An antibody Fv against a Brassica reverse transcriptase zinc-binding domain-containing protein

The surface this antibody covers is mostly helical, with hydrophobic side chains beside charged ones and a loop along one edge. It belongs to a Brassica reverse transcriptase zinc-binding domain-containing protein, possibly one domain of it. Every structure and binding outcome here is computed rather than measured.

Target: MQTRDHLFLRCEYTQDVWNVVFSRCHPPLASFSDWSELLSWIRAAATPELKLLRKLTSQATIFHLWKQRNNLIHNHISLSPVSIFYCIDKELKNIISARKGRKYFRSLMSMWLK

Starting Fv: VH: EVQLVESGGGLVQPKGSLKLSCAASGFTFEDASMNWVRQAPGKGLEWVARIQPMFFAYVTYYADSVKDRFTISRDDSQSMLYLQMNNLKTEDTAMYYCVRRRSNYWGQGTSVTVSS VL: DIQMTQSPASLSASVGETVTITCRASGNIDNYLAWFQQKQGKSPQLLVYNANTLHDGVPSRFSGSGSGTQYSLKINSLQPEDFGSYYCQHNYKIPFTFGGGTKLEIK

This is the structural model for those sequences.
């Protein structure tokens, strides 16, 4: 099972999704080959706000990639990377709006929408 | 660096069969969605088939014009894409191109002529 | 199925002119549109993807624009090497249809 972890990070389709997402949260210098590299990138954020955004974005991206994989396999529906990004965008806006009163969350919306 | 080299084209009679191959190099083939696209002589481009990588369980798609007659397949260990063409018709006469999903990498094509 | 209507089918122009080729989709394709150039006897080559992003190495005199169902490829200051055929293709959903093509000829 561990040899398949890189498919969420490395496949050309998943990279296209990550690239659209990264434009909102300071892109990494190189693609990730495993989960520890993704975690290191999250931890390397210069501010607590950026770290939180990277964390939320990564979680939403992985979830929607998993959902799209299941949808394509079972229902044969092909969605573009930008369509997946719209789903991620909607989820993140909902998460941030629901928590707008908490520390660091007010700046997240402006960071994400820029 | 990225190369896609098609082979296996030729002259074949109607209702005959032919198998096209595409040898890929210069990228991680197993990570890519792959396509066949064709162009009849003097005509435009027509998408034929797509096969997904392992992430999407190798799911395949076909244009209606070739469905149930053509089969796209791949061998990731050899970096090869295939198109098995059965029950060929004269309207299948075309140059067949191997195309990586991003469409920025096309092979040089292999010619298929279906004629009596 | 989404059909791509490309116009014009042919176009004559002189070196140094500016030309515009259009594609209309029969349904929304959310900027999942690519433009290809095909010179006589050669494979198609990508020019623009995602409606307005130039592929690496493509001269800046090429530009793509549009949204929804209406898209355009603009070629400023035509050069001799720009003559050939041009195709659009959507990548929004299966089948990934091409436009009928535009043959750009030297006047």
């Amino acid at each position: 099972m561990q040899t398949r972890d890189h498919l969420f990070l490395r496949c050309e389709y998943t990279q296209d999704v990550w690239n659209v997402v990264f434009s909102r949260c300071h892109p990494p210098l190189a693609s990730f080959s495993d989960w520890s590299e993704l975690l290191s990138w999250i931890r390397a954020a210069a501010t607590p706000e950026l770290k939180l955004l990277r964390k939320l974005t990564s979680q939403a991206t992985i979830f929607h990639l998993w959902k799209q994989r299941n949808n394509l396999i079972h229902n044969h529906i092909s969605l573009s990377p930008v369509s997946i990004f719209y789903c991620i965008d909607k989820e993140l806006k909902n998460i941030i709006s629901a928590r707008k009163g908490r520390k660091y969350f007010r700046s997240l919306m402006s960071m994400w929408l820029k | 660096e990225v190369q896609l080299v098609e082979s296996g084209g030729g002259l074949v009679q109607p209702k005959g069969s032919l198998k096209l191959s595409c040898a890929a190099s210069g990228f991680t083939f197993e990570d890519a969605s792959m396509n066949w696209v064709r162009q009849a002589p003097g005509k435009g481009l027509e998408w034929v088939a797509r096969i997904q990588p392992m992430f999407f369980a190798y799911v395949t798609y076909y244009a209606d014009s070739v469905k149930d007659r053509f089969t796209i397949s791949r061998d990731d260990s050899q970096s090869m894409l295939y198109l098995q063409m059965n029950n060929l018709k004269t309207e299948d006469t075309a140059m067949y191109y191997c195309v990586r999903r991003r469409s920025n990498y096309w092979g040089q094509g292999t010619s298929v002529t279906v004629s009596s | 199925d989404i059909q791509m209507t490309q116009s014009p089918a042919s176009l004559s122009a002189s070196v140094g002119e500016t030309v515009t080729i259009t594609c209309r989709a029969s349904g929304n394709i959310d900027n999942y549109l690519a433009w290809f150039q095909q010179k006589q006897g050669k494979s198609p080559q990508l020019l623009v993807y995602n409606a307005n992003t130039l592929h690496d190495g493509v001269p800046s005199r090429f530009s793509g624009s549009g949204s929804g169902t209406q898209y355009s490829l603009k070629i400023n200051s035509l050069q001799p090497e720009d003559f050939g055929s041009y195709y659009c293709q959507h990548n929004y959903k299966i089948p990934f249809t091409f436009g009928g093509g535009t043959k750009l000829e030297i006047k």

HC and LC mark the antibody's heavy and light chains, each numbered sequentially. Each round makes replacements in the parent sequence, the best design so far.

Round 1 is HC R101F/LC Y32N. HC R101 grazes target E12, Y13 and D16, while LC Y32 hydrogen-bonds to target S80 and the S83 backbone and rests against V82. Predicted binding is worse than the parent's. No reliable pose emerges, and neither replacement can be singled out.

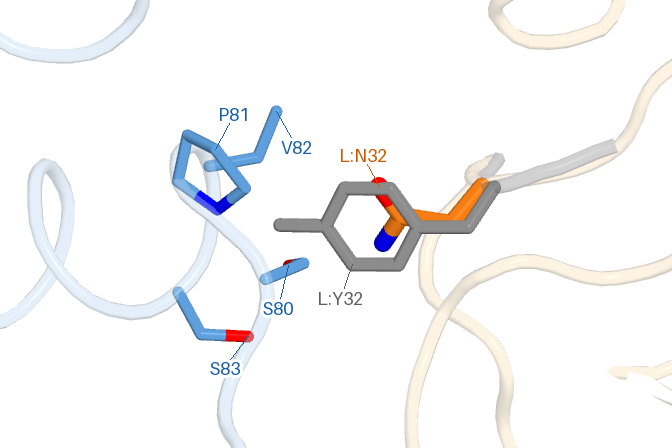
LC Y32N beside target S80, V82 and S83, with the old side chain gray, the new one orange and the target blue. Each close-up shows one of several predicted models, with close polar atoms joined by dashes; the text follows the consensus of the predictions, so the two can differ.

Round 2 pairs HC A32P, at a residue just brushing target E12, with LC Y32W, at the tyrosine beside target S80. The pair appears to impair modeled binding severely. The pose is uncertain; proline may strain its loop, or tryptophan may crowd the target's serines.

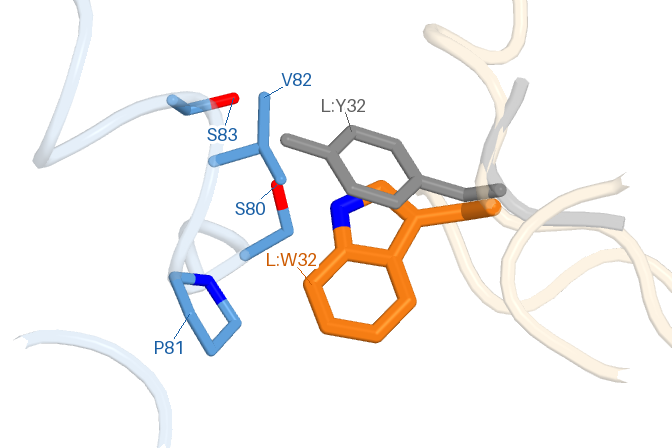
LC Y32W, laid onto the earlier pose, near target S80, V82 and S83.

Round 3 assesses HC F55D/HC R101M. R101 is peripheral, whereas F55, in CDR-H2, nestles among target L7, F8, C11, T14, L65 and R69, with a backbone hydrogen bond to R69. The variant is predicted to bind far less strongly and has no dependable placement. Burying a charge in that largely nonpolar pocket is a plausible cause.

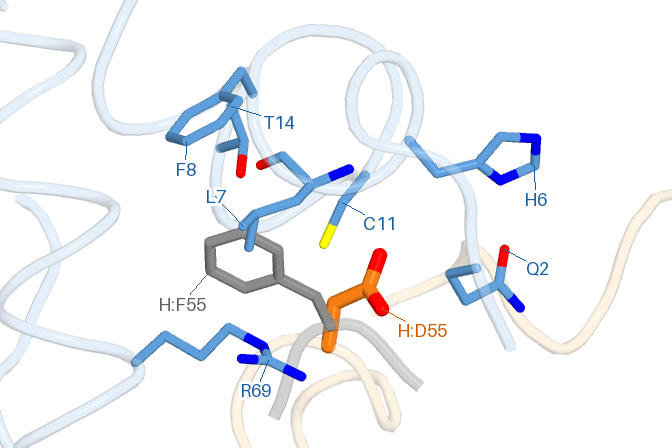
HC F55D among target L7, F8, C11 and R69.

Round 4 changes the same pocket residue alone, with HC F55W. The computed result is much worse, with no trustworthy pose. Tryptophan is also aromatic and hydrophobic, so the pocket probably selects for size and shape too.

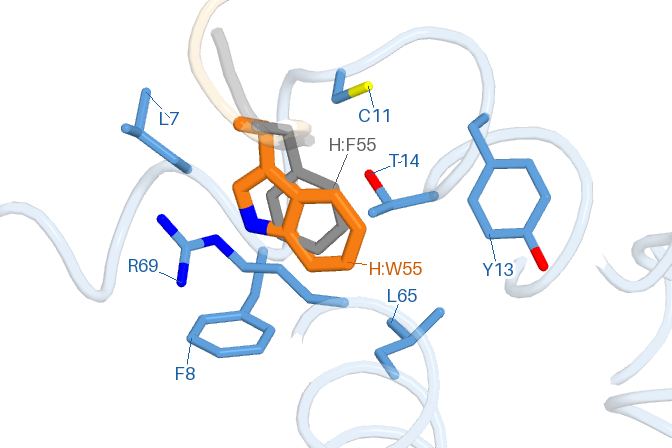
HC F55W among target L7, F8, L65 and R69.

Round 5 models HC D31Y/HC F56Y. D31 forms a salt bridge with target R10, touches C11 and shares a backbone hydrogen bond with E12; F56 lies against target Y13, Q68, R69 and L72. Predicted binding falls sharply and the pose is unresolved. Either added bulk at 31 or a hydroxyl at 56 could be responsible.

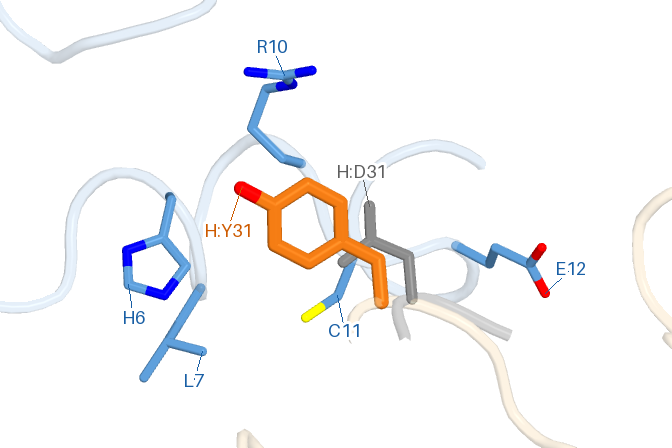
HC D31Y near target R10, C11 and E12.

Round 6 tests HC Q52E, where the glutamine leans on target L72. The variant is expected to bind more strongly and becomes the parent sequence. Glutamate keeps that contact and adds no other, so the contacts do not explain the gain.

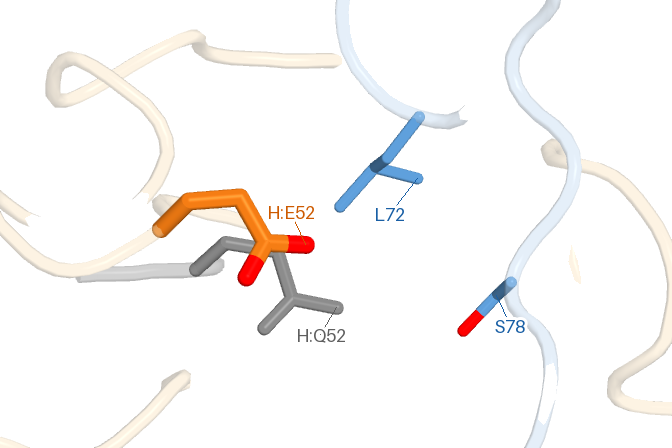
HC Q52E near target L72 and S78.

Round 7 combines HC M54Y/HC R102Y/LC F96Q. In the current parent, M54 touches target Q2 and L7, and F96 touches target S78. R102, initially salt-bridged to target D16, now has no steady partner. The prediction is worse. Y54 keeps L7 and Y102 hydrogen-bonds to D16, but Q96 loses S78. The light chain gains contact with target V82 while HC E52, V59 and Y61 let go of target L72, I73 and H76, suggesting an unfavorable shift of the whole Fv.

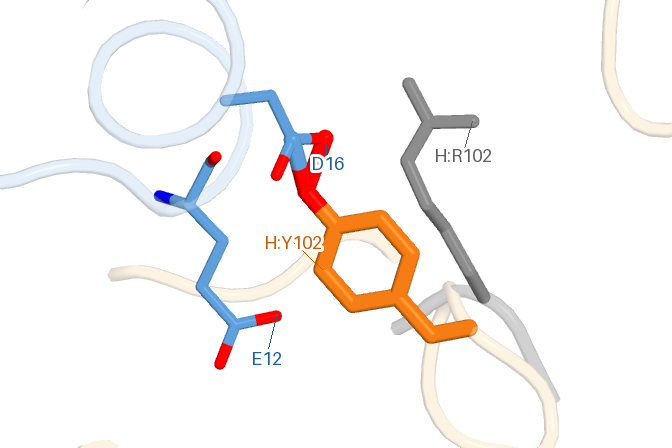
HC R102Y by target E12 and D16, with the old binder laid onto the new pose.

Round 8 makes HC F55D by itself, at the ring seated between target L7, F8 and L65. It appears to weaken modeled binding drastically, leaving no reliable pose. Aspartate is thus damaging without round 3's other replacement, presumably because it underfills the pocket and sheds water at a cost.

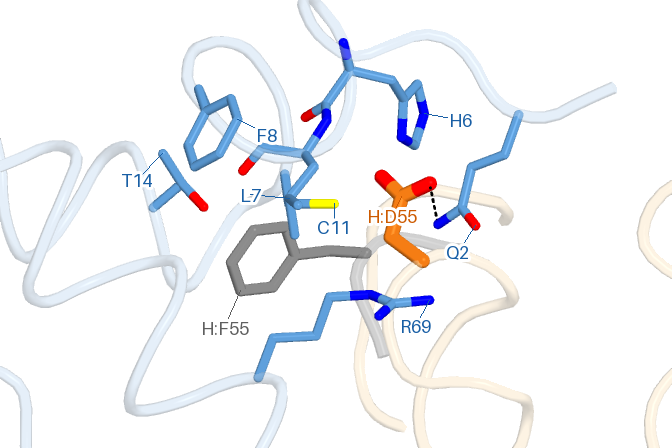
HC F55D near target L7, F8, T14 and R69.

Round 9 assesses HC D31S/HC F55L/HC F56A. D31 now contacts target C11 and E12, F55 fills its pocket, and F56 covers target Y13, R69 and L72. Computed binding is far weaker, and the Fv cannot be placed with confidence. Removing both rings likely sacrifices much buried surface.

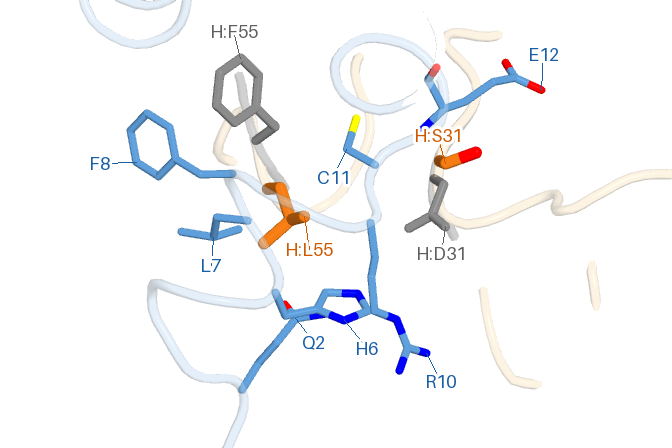
HC F55L and HC D31S, laid onto the earlier pose, near target L7, F8, C11 and E12.

Round 10 is HC F55L/HC R100V/LC Y32W. Besides the pocket ring, it replaces R100, salt-bridged to target E12, and Y32, which now touches target L79 and hydrogen-bonds to the S80 backbone and S83. The forecast is much worse. Without a credible pose, the loss could trace to any of these sites.

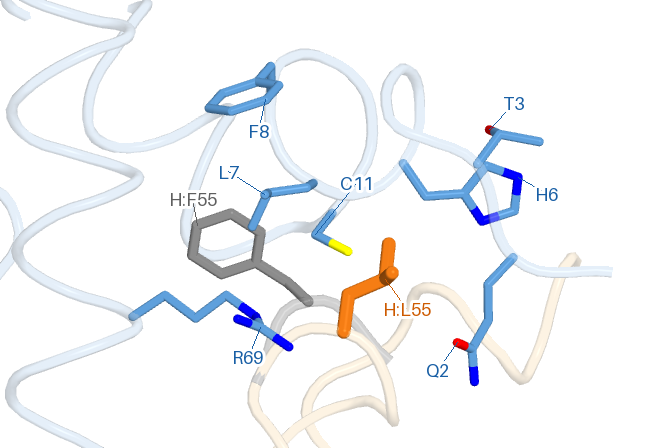
HC F55L near target L7, F8, C11 and R69.

Round 11 models HC F56L/LC Y32L/LC F96L, whose original rings meet target Y13, R69 and L72, target L79, S80 and S83, and target S78, respectively. Predicted binding suffers badly. HC L56 keeps Y13 and L72 but loses R69, LC L32 trades its hydrogen bonds for contact with V82, and LC L96 leaves S78. HC E30 gains a salt bridge to target R10, but the grip on L72, I73 and H76 slips as in round 7. Both rounds replace LC F96, which hints that it steadies this edge.

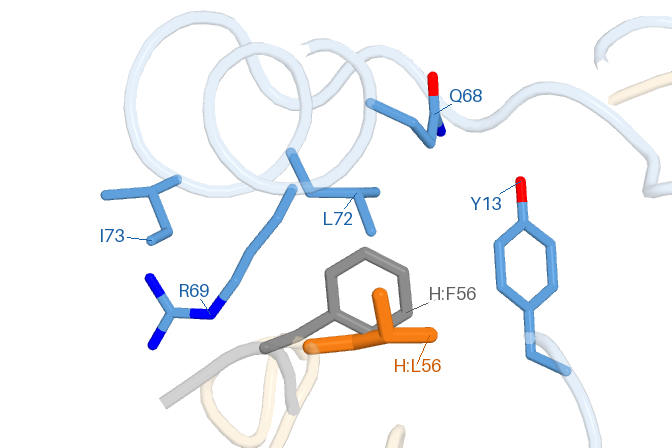
HC F56L near target Y13, R69 and L72.

Round 12 tests HC S33K/HC F55L, joining a serine with no steady target contact to the pocket phenylalanine. The variant is expected to bind far more weakly, and its pose is unsettled. Leucine may fill the pocket poorly, though it is never tested alone.

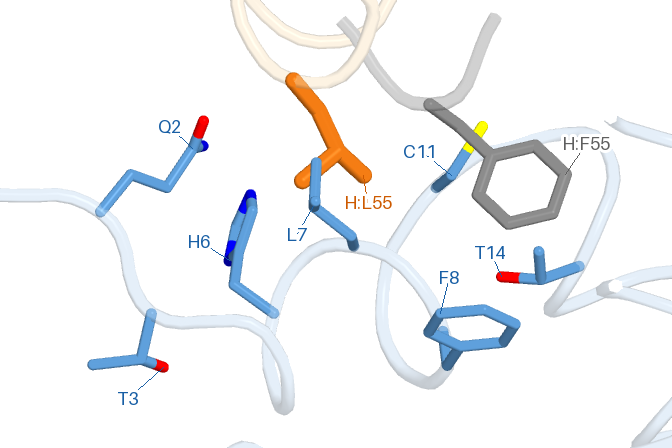
HC F55L, laid onto the earlier pose, near target L7, F8 and C11.

Round 13 is HC M54S, at the methionine against target Q2 and L7. Predicted binding is roughly equivalent, so the parent stays. Serine only skims L7, and HC E30 picks up a salt bridge with target R10. Either methionine contributes little or the new bridge compensates.

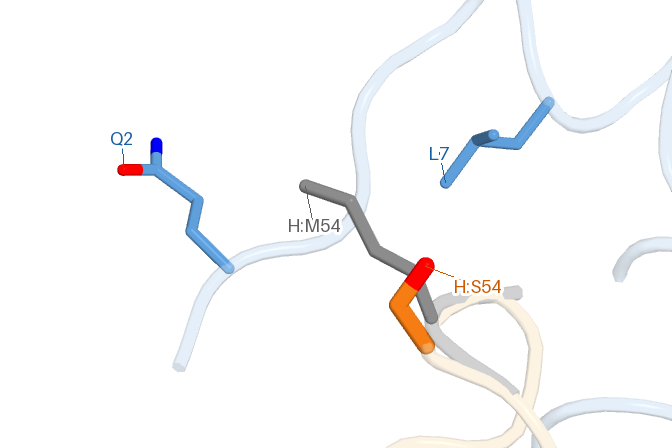
HC M54S beside target Q2 and L7.

Round 14 models HC D31L/LC Y32E. The aspartate meets target C11 and E12, and the tyrosine meets target L79, S80 and S83. The pair appears to enhance predicted binding and is carried forward. HC L31 keeps its contacts and adds R10, while LC E32 keeps its own and adds a hydrogen bond to S80. HC R101 settles on target Y13, LC N50 bonds to S80, and LC Y92 reaches L79. A carboxylate plausibly suits the serine hydroxyls, although the replacements share the credit.

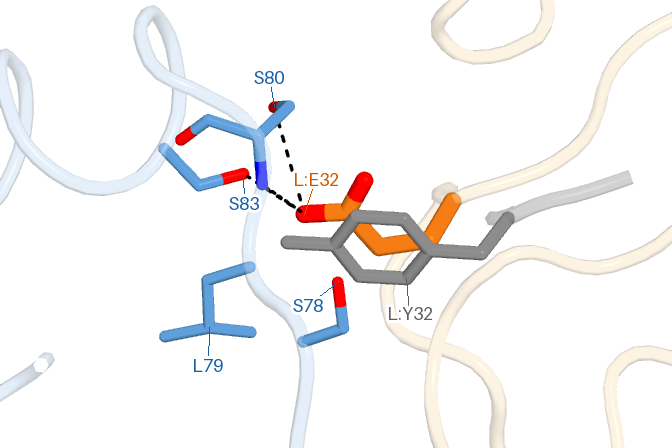
LC Y32E near target L79, S80 and S83.

Round 15 assesses HC L31D/HC M54E/LC N91R. L31 touches target R10, C11 and E12, M54 now touches target M1 and L7, and N91 grazes target S78. The variant is predicted to bind more strongly and becomes the parent. The restored D31 gives up R10, E54 retains only L7, and R91 still just grazes S78, so the contacts leave this gain unexplained.

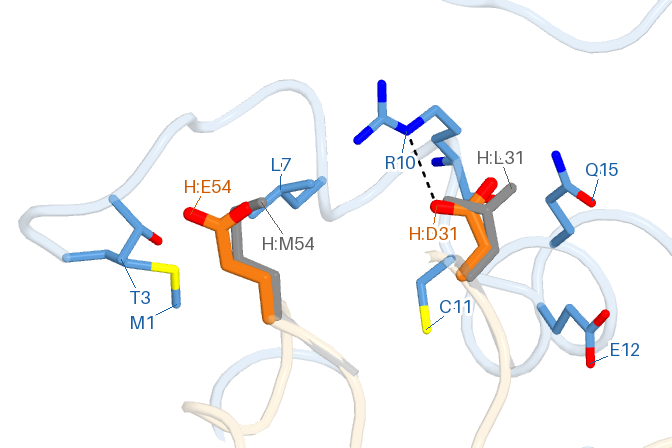
HC L31D and HC M54E near target M1, L7, R10, C11 and E12.

This design is the best overall, with predicted binding far better than the start and a confidently modeled interface. It carries HC Q52E/HC M54E/LC Y32E/LC N91R.

Final Fv: VH: EVQLVESGGGLVQPKGSLKLSCAASGFTFEDASMNWVRQAPGKGLEWVARIEPEFFAYVTYYADSVKDRFTISRDDSQSMLYLQMNNLKTEDTAMYYCVRRRSNYWGQGTSVTVSS VL: DIQMTQSPASLSASVGETVTITCRASGNIDNELAWFQQKQGKSPQLLVYNANTLHDGVPSRFSGSGSGTQYSLKINSLQPEDFGSYYCQHRYKIPFTFGGGTKLEIK

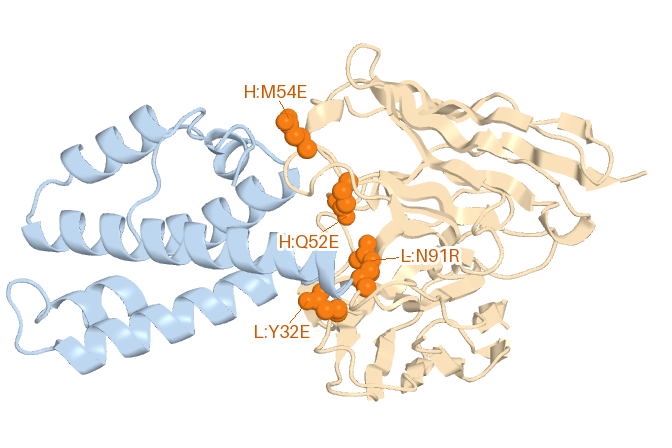
The final complex, target pale blue and binder pale orange, with side chains that differ from the start as orange spheres.

The predictions favor, above all, phenylalanine at HC 55 in the pocket around target L7, F8 and L65; both aspartate and tryptophan are costly there. With less certainty, because they change only in combinations, they favor keeping HC F56 against target Y13, R69 and L72, LC F96 against S78, and HC R100 and R102 facing the acidic E12 and D16.

Glutamate is favored at HC 52 and, on evidence from a paired change, at LC 32, where it hydrogen-bonds to target S80 and S83. Asparagine, tryptophan and leucine at LC 32 appear only in poorer designs. HC 54 tolerates serine or glutamate, and HC 31 takes aspartate or leucine while keeping its backbone bond to E12. The models argue against disturbing the CDR-H2 rings or loosening the hold on target L72, I73 and H76.